Tuning a minibinder against a SiaC family protein

Lysine and arginine pose a double problem for a binder: their tips are charged, but their long stems are greasy. This site on a bacterial SiaC family regulatory phosphoprotein domain-containing protein mixes them with small polar and hydrophobic side chains, so a partner has both charge and shape to match.

Target: MKSLHIEADDDTPKVYLDPDAGIFLLEGKSLPENAFDFYEPILKWVEAFFNSENTTQKTAVNFNLDYFNTASSKQIAKLLKIIENSPASETVTVKWHYDEEDTDMLKAGKRYGKLIKIHFEFIENPEED

Starting design, a helical minibinder of 63 residues: SEERRREVAQRLKRALARGADKETLMLVYLAFLHDDDDEADLSPEEQETLANAEAVLARMERQ

Predicted structure:
């Protein structure tokens, strides 16, 4: 299946969904003008991949977001629900990254972890000197 | 289910009415979205409640 690569922009995250490289990552800021339009190809990709015959392979899906708005929160919830409803729900780990002082980002990940029946890991980003 | 969806929608409406904090409102909002297995089945009242919650949450982001 073809990878999906979207480079980061000022208000939209980098997206690397690349099974051959073993990378499943959303990173940066998510403030798209139209969250539905931005996330639609991502949701379609995720649905196609995680409903494919490769559902037994353990996969980490990484979220390393600096910030995301309410419209993006809705789309991320839809993305996670697609995985939850797929055969991959028992083989995917969501790795939710947060900076040490960013208690809001940690809380956001914990909210999804309470709601979505997928294994979550909460990973504190290394400190920068 | 329809009954559970209605229950969560009422929780969202009550959270809005009492001016719940951002964390509480976001949790109930996302729970409602998660329980909605078929978005085409939302009643006009549920659609209005959802739109109101989204507007309030967006306003809180600017504070």
């Amino acid at each position: 299946m073809k990878s999906l690569h979207i480079e980061a922009d000022d208000d939209t995250p980098k997206v690397y969904l690349d099974p051959d490289a073993g990378i499943f990552l959303l990173e940066g800021k998510s403030l798209p003008e139209n969250a539905f339009d931005f996330y639609e190809p991502i949701l379609k990709w995720v649905e196609a991949f995680f409903n494919s015959e490769n559902t037994t392979q353990k996969t980490a899906v990484n979220f390393n977001l600096d910030y995301f708005n309410t419209a993006s929160s809705k789309q991320i919830a839809k993305l996670l629900k697609i995985i939850e409803n797929s055969p991959a729900s028992e083989t995917v780990t969501v790795k939710w990254h947060y900076d040490e002082e960013d208690t809001d980002m940690l809380k956001a990940g914990k909210r999804y972890g309470k709601l979505i029946k997928i294994h979550f890991e909460f990973i504190e980003n290394p400190e920068e000197d | 289910s329809e009954e559970r969806r209605r229950e969560v929608a009422q929780r969202l409406k009550r959270a809005l009415a009492r001016g719940a904090d951002k964390e509480t409102l976001m949790l109930v909002y996302l729970a409602f979205l998660h329980d909605d297995d078929d978005e085409a089945d939302l009643s006009p009242e549920e659609q209005e409640t959802l739109a109101n919650a989204e507007a309030v949450l967006a306003r809180m982001e600017r504070q």

Nothing here is measured; both the structures and the effects of edits are computed predictions. Each variant is built on the best design so far, called the parent, and compared with it. Edited residues are always the binder's.

1. Tyr29Trp + Leu30Met. In the binder's second helix, Tyr29 grazes target Thr70 and Lys74, while Leu30 rests against target Tyr112. The pair is predicted to weaken binding. No reliable pose emerges, so contacts cannot show which edit is responsible.

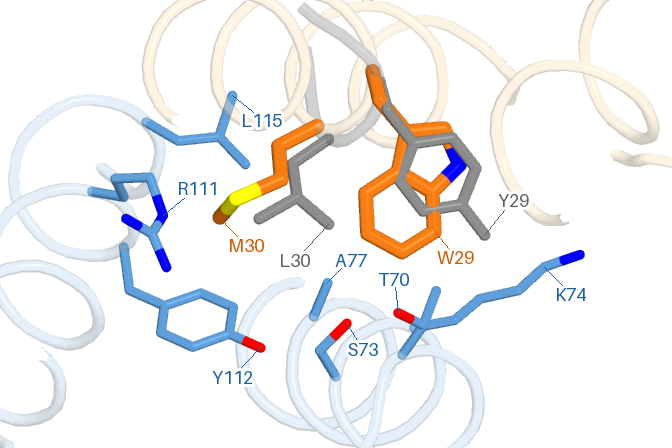
Tyr29Trp + Leu30Met near target Thr70, Lys74 and Tyr112, with old side chains gray, new ones orange and target residues blue. The close-ups each come from a single predicted structure, whose polar contacts are dashed; the discussion ignores those that don't recur across predictions.

2. Glu23Arg + Leu27Asp. Both original residues lie against target Arg111 from helix 2, and Glu23 forms a salt bridge with it. Predicted binding hardly changes, and the parent stays. Arg23 sits near the like charge of target Lys107, while Asp27 takes over the salt bridge, so a penalty and a gain may cancel.

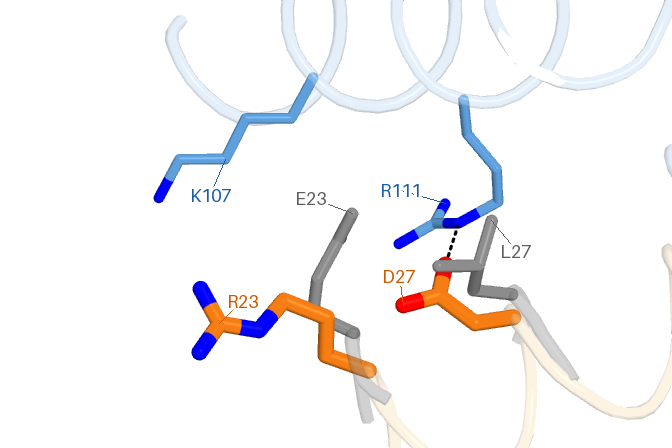
Glu23Arg + Leu27Asp beside target Lys107 and Arg111.

3. His34Asn. Late in helix 2, His34 touches target Lys81 and Leu115, with a backbone hydrogen bond to Lys81 and a hydrogen bond to target Glu84. This edit is predicted to weaken binding. The binder cannot be placed with confidence; asparagine may be too small to span those partners.

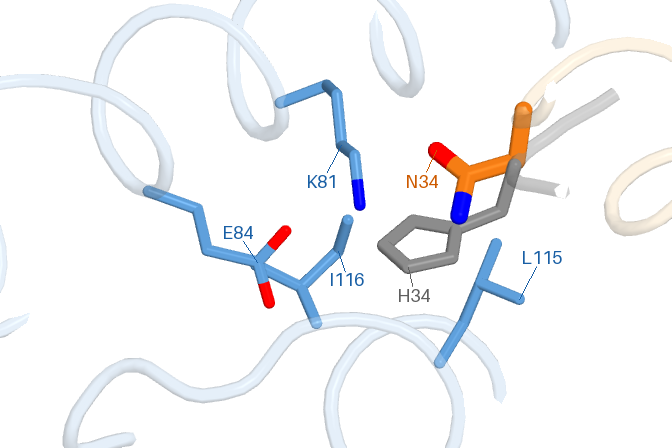
His34Asn with target Lys81, Glu84, Leu115 and Ile116.

4. Leu33Pro + Glu61Asp. Leu33, in helix 2, leans on target Lys74. Glu61, in the binder's tail, contacts target Asn69 and hydrogen-bonds to target Thr70. Modelled binding weakens, with no dependable pose. Proline's tendency to break helices is a plausible cause, though it is not tested alone.

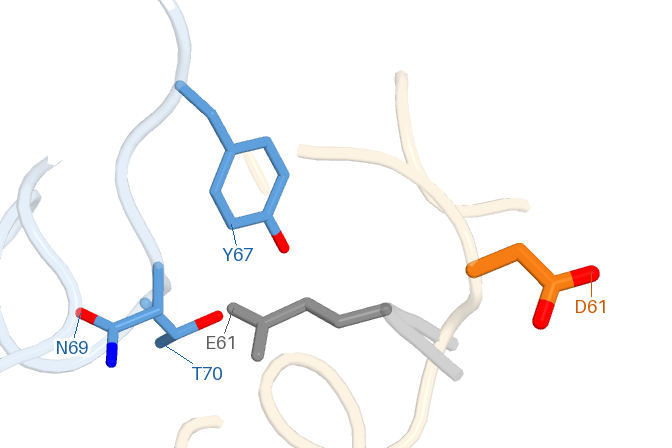
Glu61Asp, with the variant laid onto the parent's pose, near target Tyr67, Asn69 and Thr70.

5. Glu39Trp + Ala58Tyr. Loop residue Glu39 has no lasting target contact, and Ala58 in helix 3 just brushes target Thr70. Together the aromatics are predicted to weaken binding. The pose is uncertain, which leaves added bulk and lost negative charge as guesses at the cause.

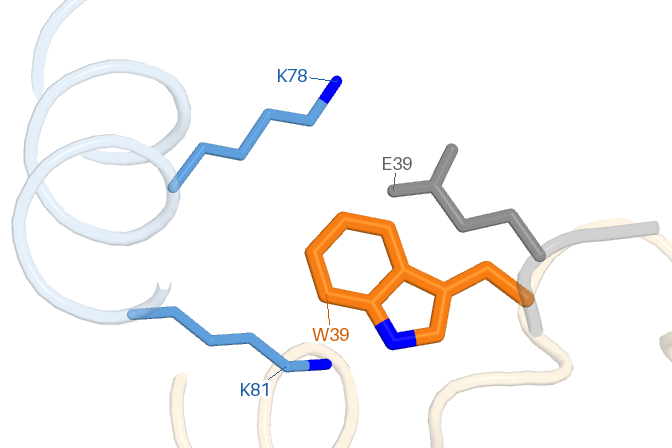
Glu39Trp near target Lys78 and Lys81.

6. Glu23Trp + Met26Trp. Glu23 pairs with the charge of target Arg111, and Met26, a helical turn away, lies against the same arginine. The predicted weakening is large. No trustworthy pose results; perhaps two bulky rings cannot fit around Arg111, and neither can supply a salt bridge.

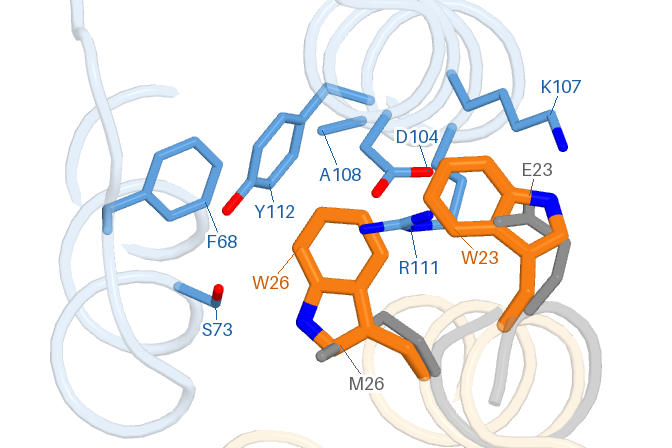
Glu23Trp + Met26Trp laid onto the parent's pose, near target Ser73, Lys107, Arg111 and Tyr112.

7. Leu27Ala. Leu27 presses against target Arg111. Trimming it is predicted to strengthen binding, and this variant becomes the parent. Ala27 still touches Arg111, binder Leu30 now reaches it too, and binder Met26 meets target Ser73, although binder Glu23 loses its packing and salt bridge with Arg111. A smaller side chain probably lets the helix settle more comfortably.

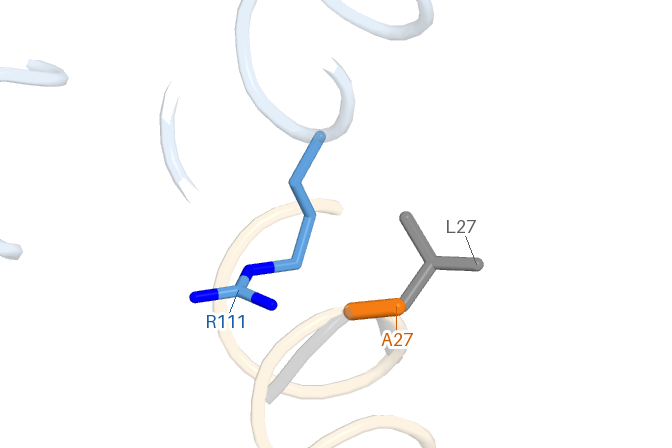
Leu27Ala beside target Arg111.

8. Ala58His. Ala58 sits at the fringe of target Thr70. The model finds essentially no difference in binding, so alanine stays. Histidine makes the same glancing contact, which suggests that its ring finds little to engage.

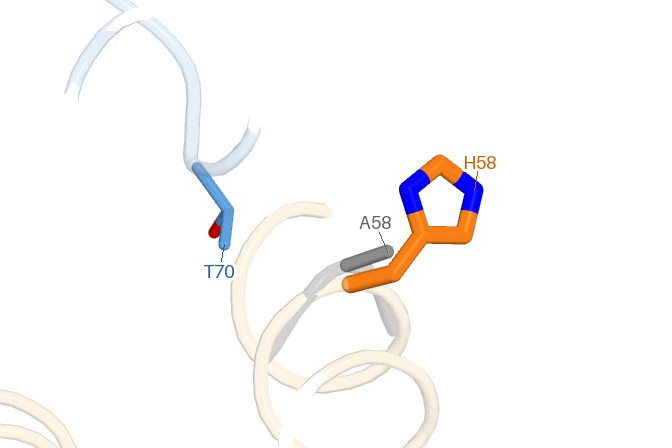
Ala58His beside target Thr70.

9. Val8Leu + Val28Ala. These valines, in helices 1 and 2, make no consistent contact with the target. Predicted binding holds level, and neither edit is kept. The new residues also stay off the interface, and although binder Glu23 regains its salt bridge to target Arg111, no net benefit follows.

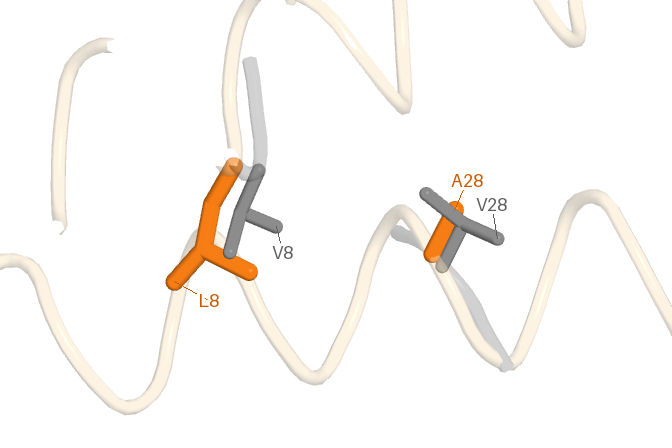
Val8Leu + Val28Ala, with no target residue close enough to draw.

10. Glu61Asp. Glu61 nestles against target Asn69 and Thr70, hydrogen-bonding to the threonine's backbone and side chain. Alone, this edit is predicted to strengthen binding, and it is carried forward. Asp61 preserves those contacts, and binder Leu57 adds a backbone hydrogen bond to Thr70. The shorter acid may draw helix 3 closer, and its success casts further suspicion on the proline in variant 4.

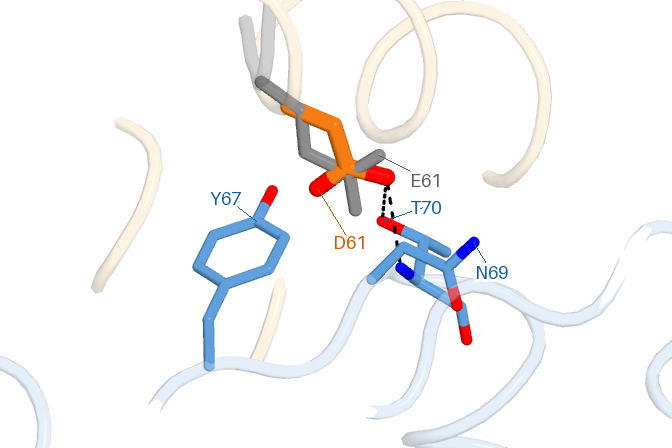
Glu61Asp with target Tyr67, Asn69 and Thr70.

11. His34Gln. His34 links target Lys81, Glu84 and Leu115. Glutamine is predicted to weaken binding sharply. It retains only the Leu115 contact and makes neither hydrogen bond. Since both amides tried here fall short, the ring's shape and hydrogen-bonding geometry seem to matter more than polarity alone.

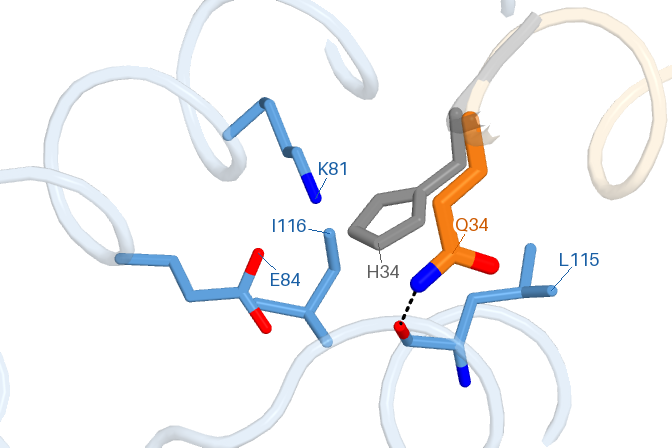
His34Gln among target Lys81, Glu84, Leu115 and Ile116.

12. Glu23Asn. In this parent, Glu23 only skims target Lys107 and Arg111. Binding is predicted to stay much the same, and the edit is dropped. Asn23 hydrogen-bonds to Arg111, but binder Leu30 loses touch with that arginine, possibly an even trade.

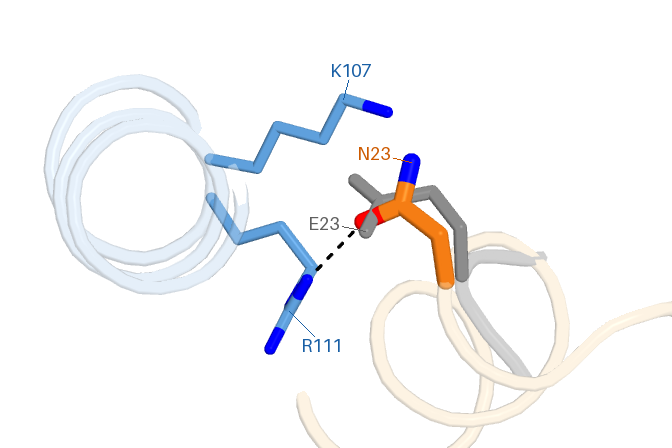
Glu23Asn beside target Lys107 and Arg111.

13. Glu23Asp + Asp36Val. Glu23 has only faint contact with target Lys107 and Arg111, as loop residue Asp36 does with target Lys81. Predicted binding strengthens, and both edits join the parent. Asp23 forms salt bridges to Lys107 and Arg111, while Val36 makes a backbone hydrogen bond to Lys81. Either edit could account for the gain.

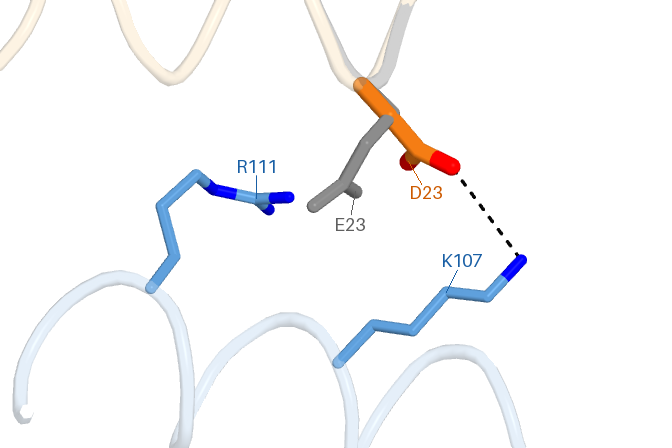
Glu23Asp with target Lys107 and Arg111.

14. Ala31Met + Asp35Glu. In helix 2, Ala31 lightly touches target Leu115, and Asp35 has no regular target partner. The combination is predicted to strengthen binding and is kept. The contacts do not explain why: Met31 still only grazes Leu115, Glu35 finds no partner, and binder Leu30 slips off target Arg111.

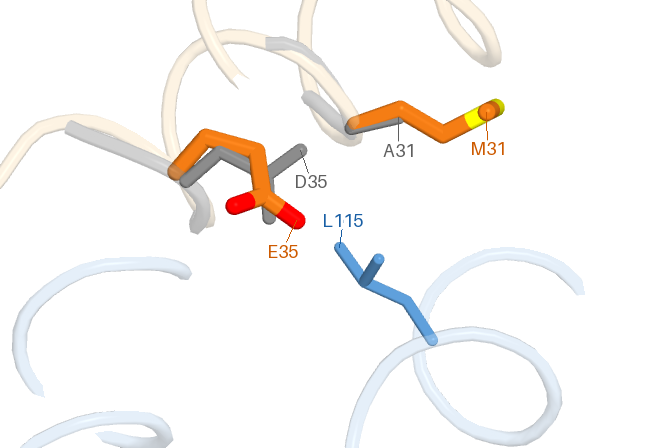
Ala31Met + Asp35Glu near target Leu115.

15. Met26Trp + Met31Phe. Met26 fits against target Ser73 and Arg111, while Met31 brushes target Leu115. Much weaker binding is predicted. Trp26 adds contact with target Thr70 and Phe31 remains marginal, but binder His34 no longer lies against target Lys81. The extra bulk may shift the helix. Both variants containing Trp26 fare badly, though neither isolates it.

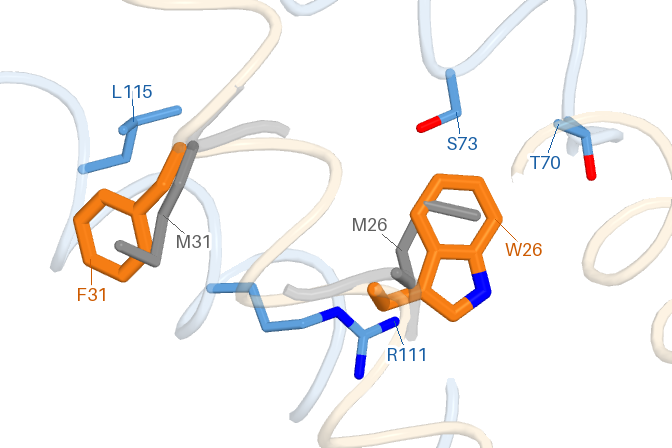
Met26Trp + Met31Phe with target Thr70, Ser73, Arg111 and Leu115.

16. Asp61Ser. Asp61 sits against target Asn69 and Thr70, hydrogen-bonded to the latter's backbone and side chain. The swap is predicted to weaken binding greatly. Serine keeps only the side-chain hydrogen bond, and binder Met26 leaves target Ser73. Engaging both parts of the threonine probably takes a carboxylate's reach and paired oxygens.

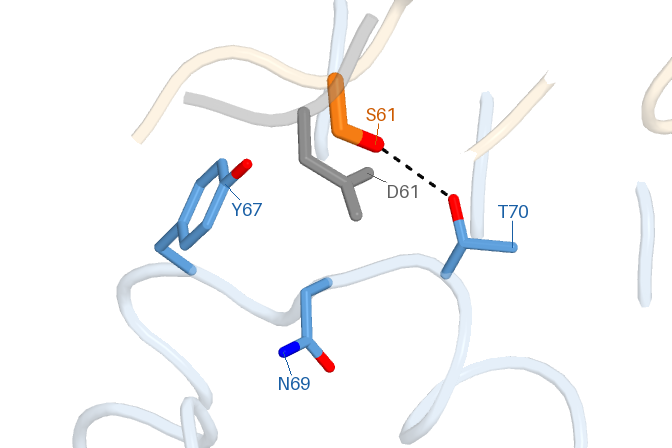
Asp61Ser near target Tyr67, Asn69 and Thr70.

17. Tyr29Trp. Tyr29 makes slight contact with target Thr70 and Lys74. Computed binding is about unchanged, so tyrosine remains. Trp29 settles against both and against target Ser73, which binder Met26 gives up, so one contact may simply replace another. This points toward Leu30Met as the trouble in variant 1, although the parent differs.

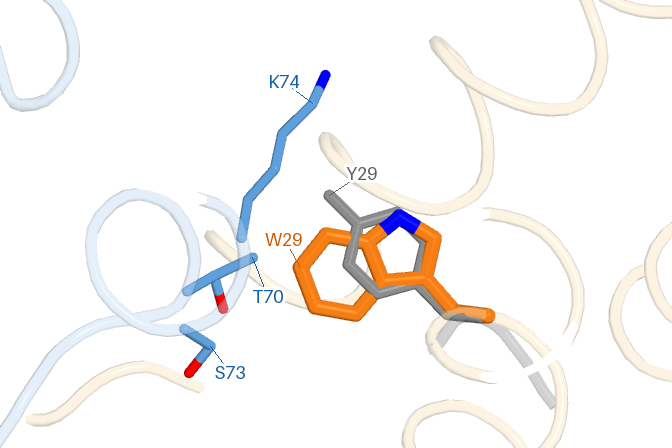
Tyr29Trp with target Thr70, Ser73 and Lys74.

18. Ala27Asp + Gln47Arg. Ala27 now scarcely reaches target Arg111, and Gln47 in helix 3 has no stable target contact. The pair leaves predicted binding where it is and is not adopted. Asp27 forms a salt bridge with Arg111, while Arg47 stays unengaged. The new bridge may only repay the cost of stripping water from its charges.

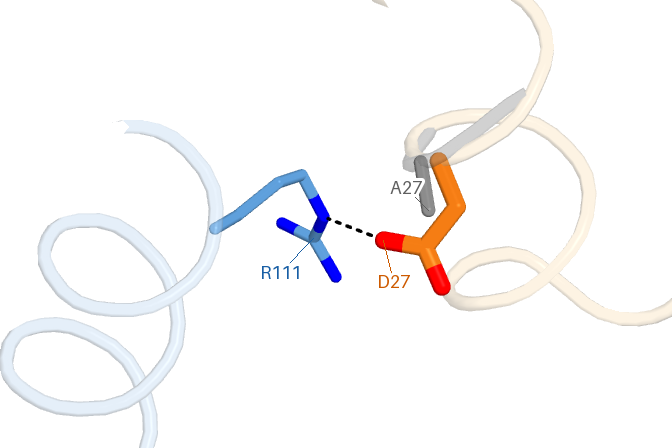
Ala27Asp beside target Arg111.

The best design overall is variant 14, predicted to bind far more strongly than the start, with a confidently modelled interface. It carries Glu23Asp + Leu27Ala + Ala31Met + Asp35Glu + Asp36Val + Glu61Asp.

Final design: SEERRREVAQRLKRALARGADKDTLMAVYLMFLHEVDDEADLSPEEQETLANAEAVLARMDRQ

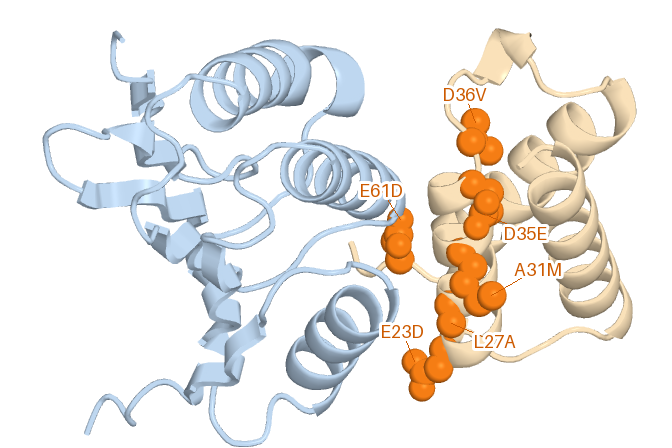
The final complex, with the target pale blue, the binder pale orange and side chains that differ from the start as orange spheres.

For this target, the predictions favor two polar anchors: histidine at binder position 34, facing target Lys81, Glu84 and Leu115, and a short acid at 61, holding target Thr70. Hydrophobic side chains fill out the interface, with binder Met26 on target Ser73 and Arg111, Leu30 on target Tyr112, Leu33 on target Lys74 and Leu57 on target Thr70. At binder position 27, small alanine is preferred to leucine. The binder's acids answer the target's positive charges: Asp23 meets Lys107 and Arg111, Asp37 meets Lys81, and Glu39 and Glu54 meet Lys74.

The predictions argue against amides at binder position 34 and serine at 61. With less certainty, since they appear only in paired edits, they also disfavor tryptophan at 26, methionine at 30 and proline at 33. An extra salt bridge or a larger ring does not by itself promise stronger predicted binding, so judge each new contact alongside what its neighbors lose.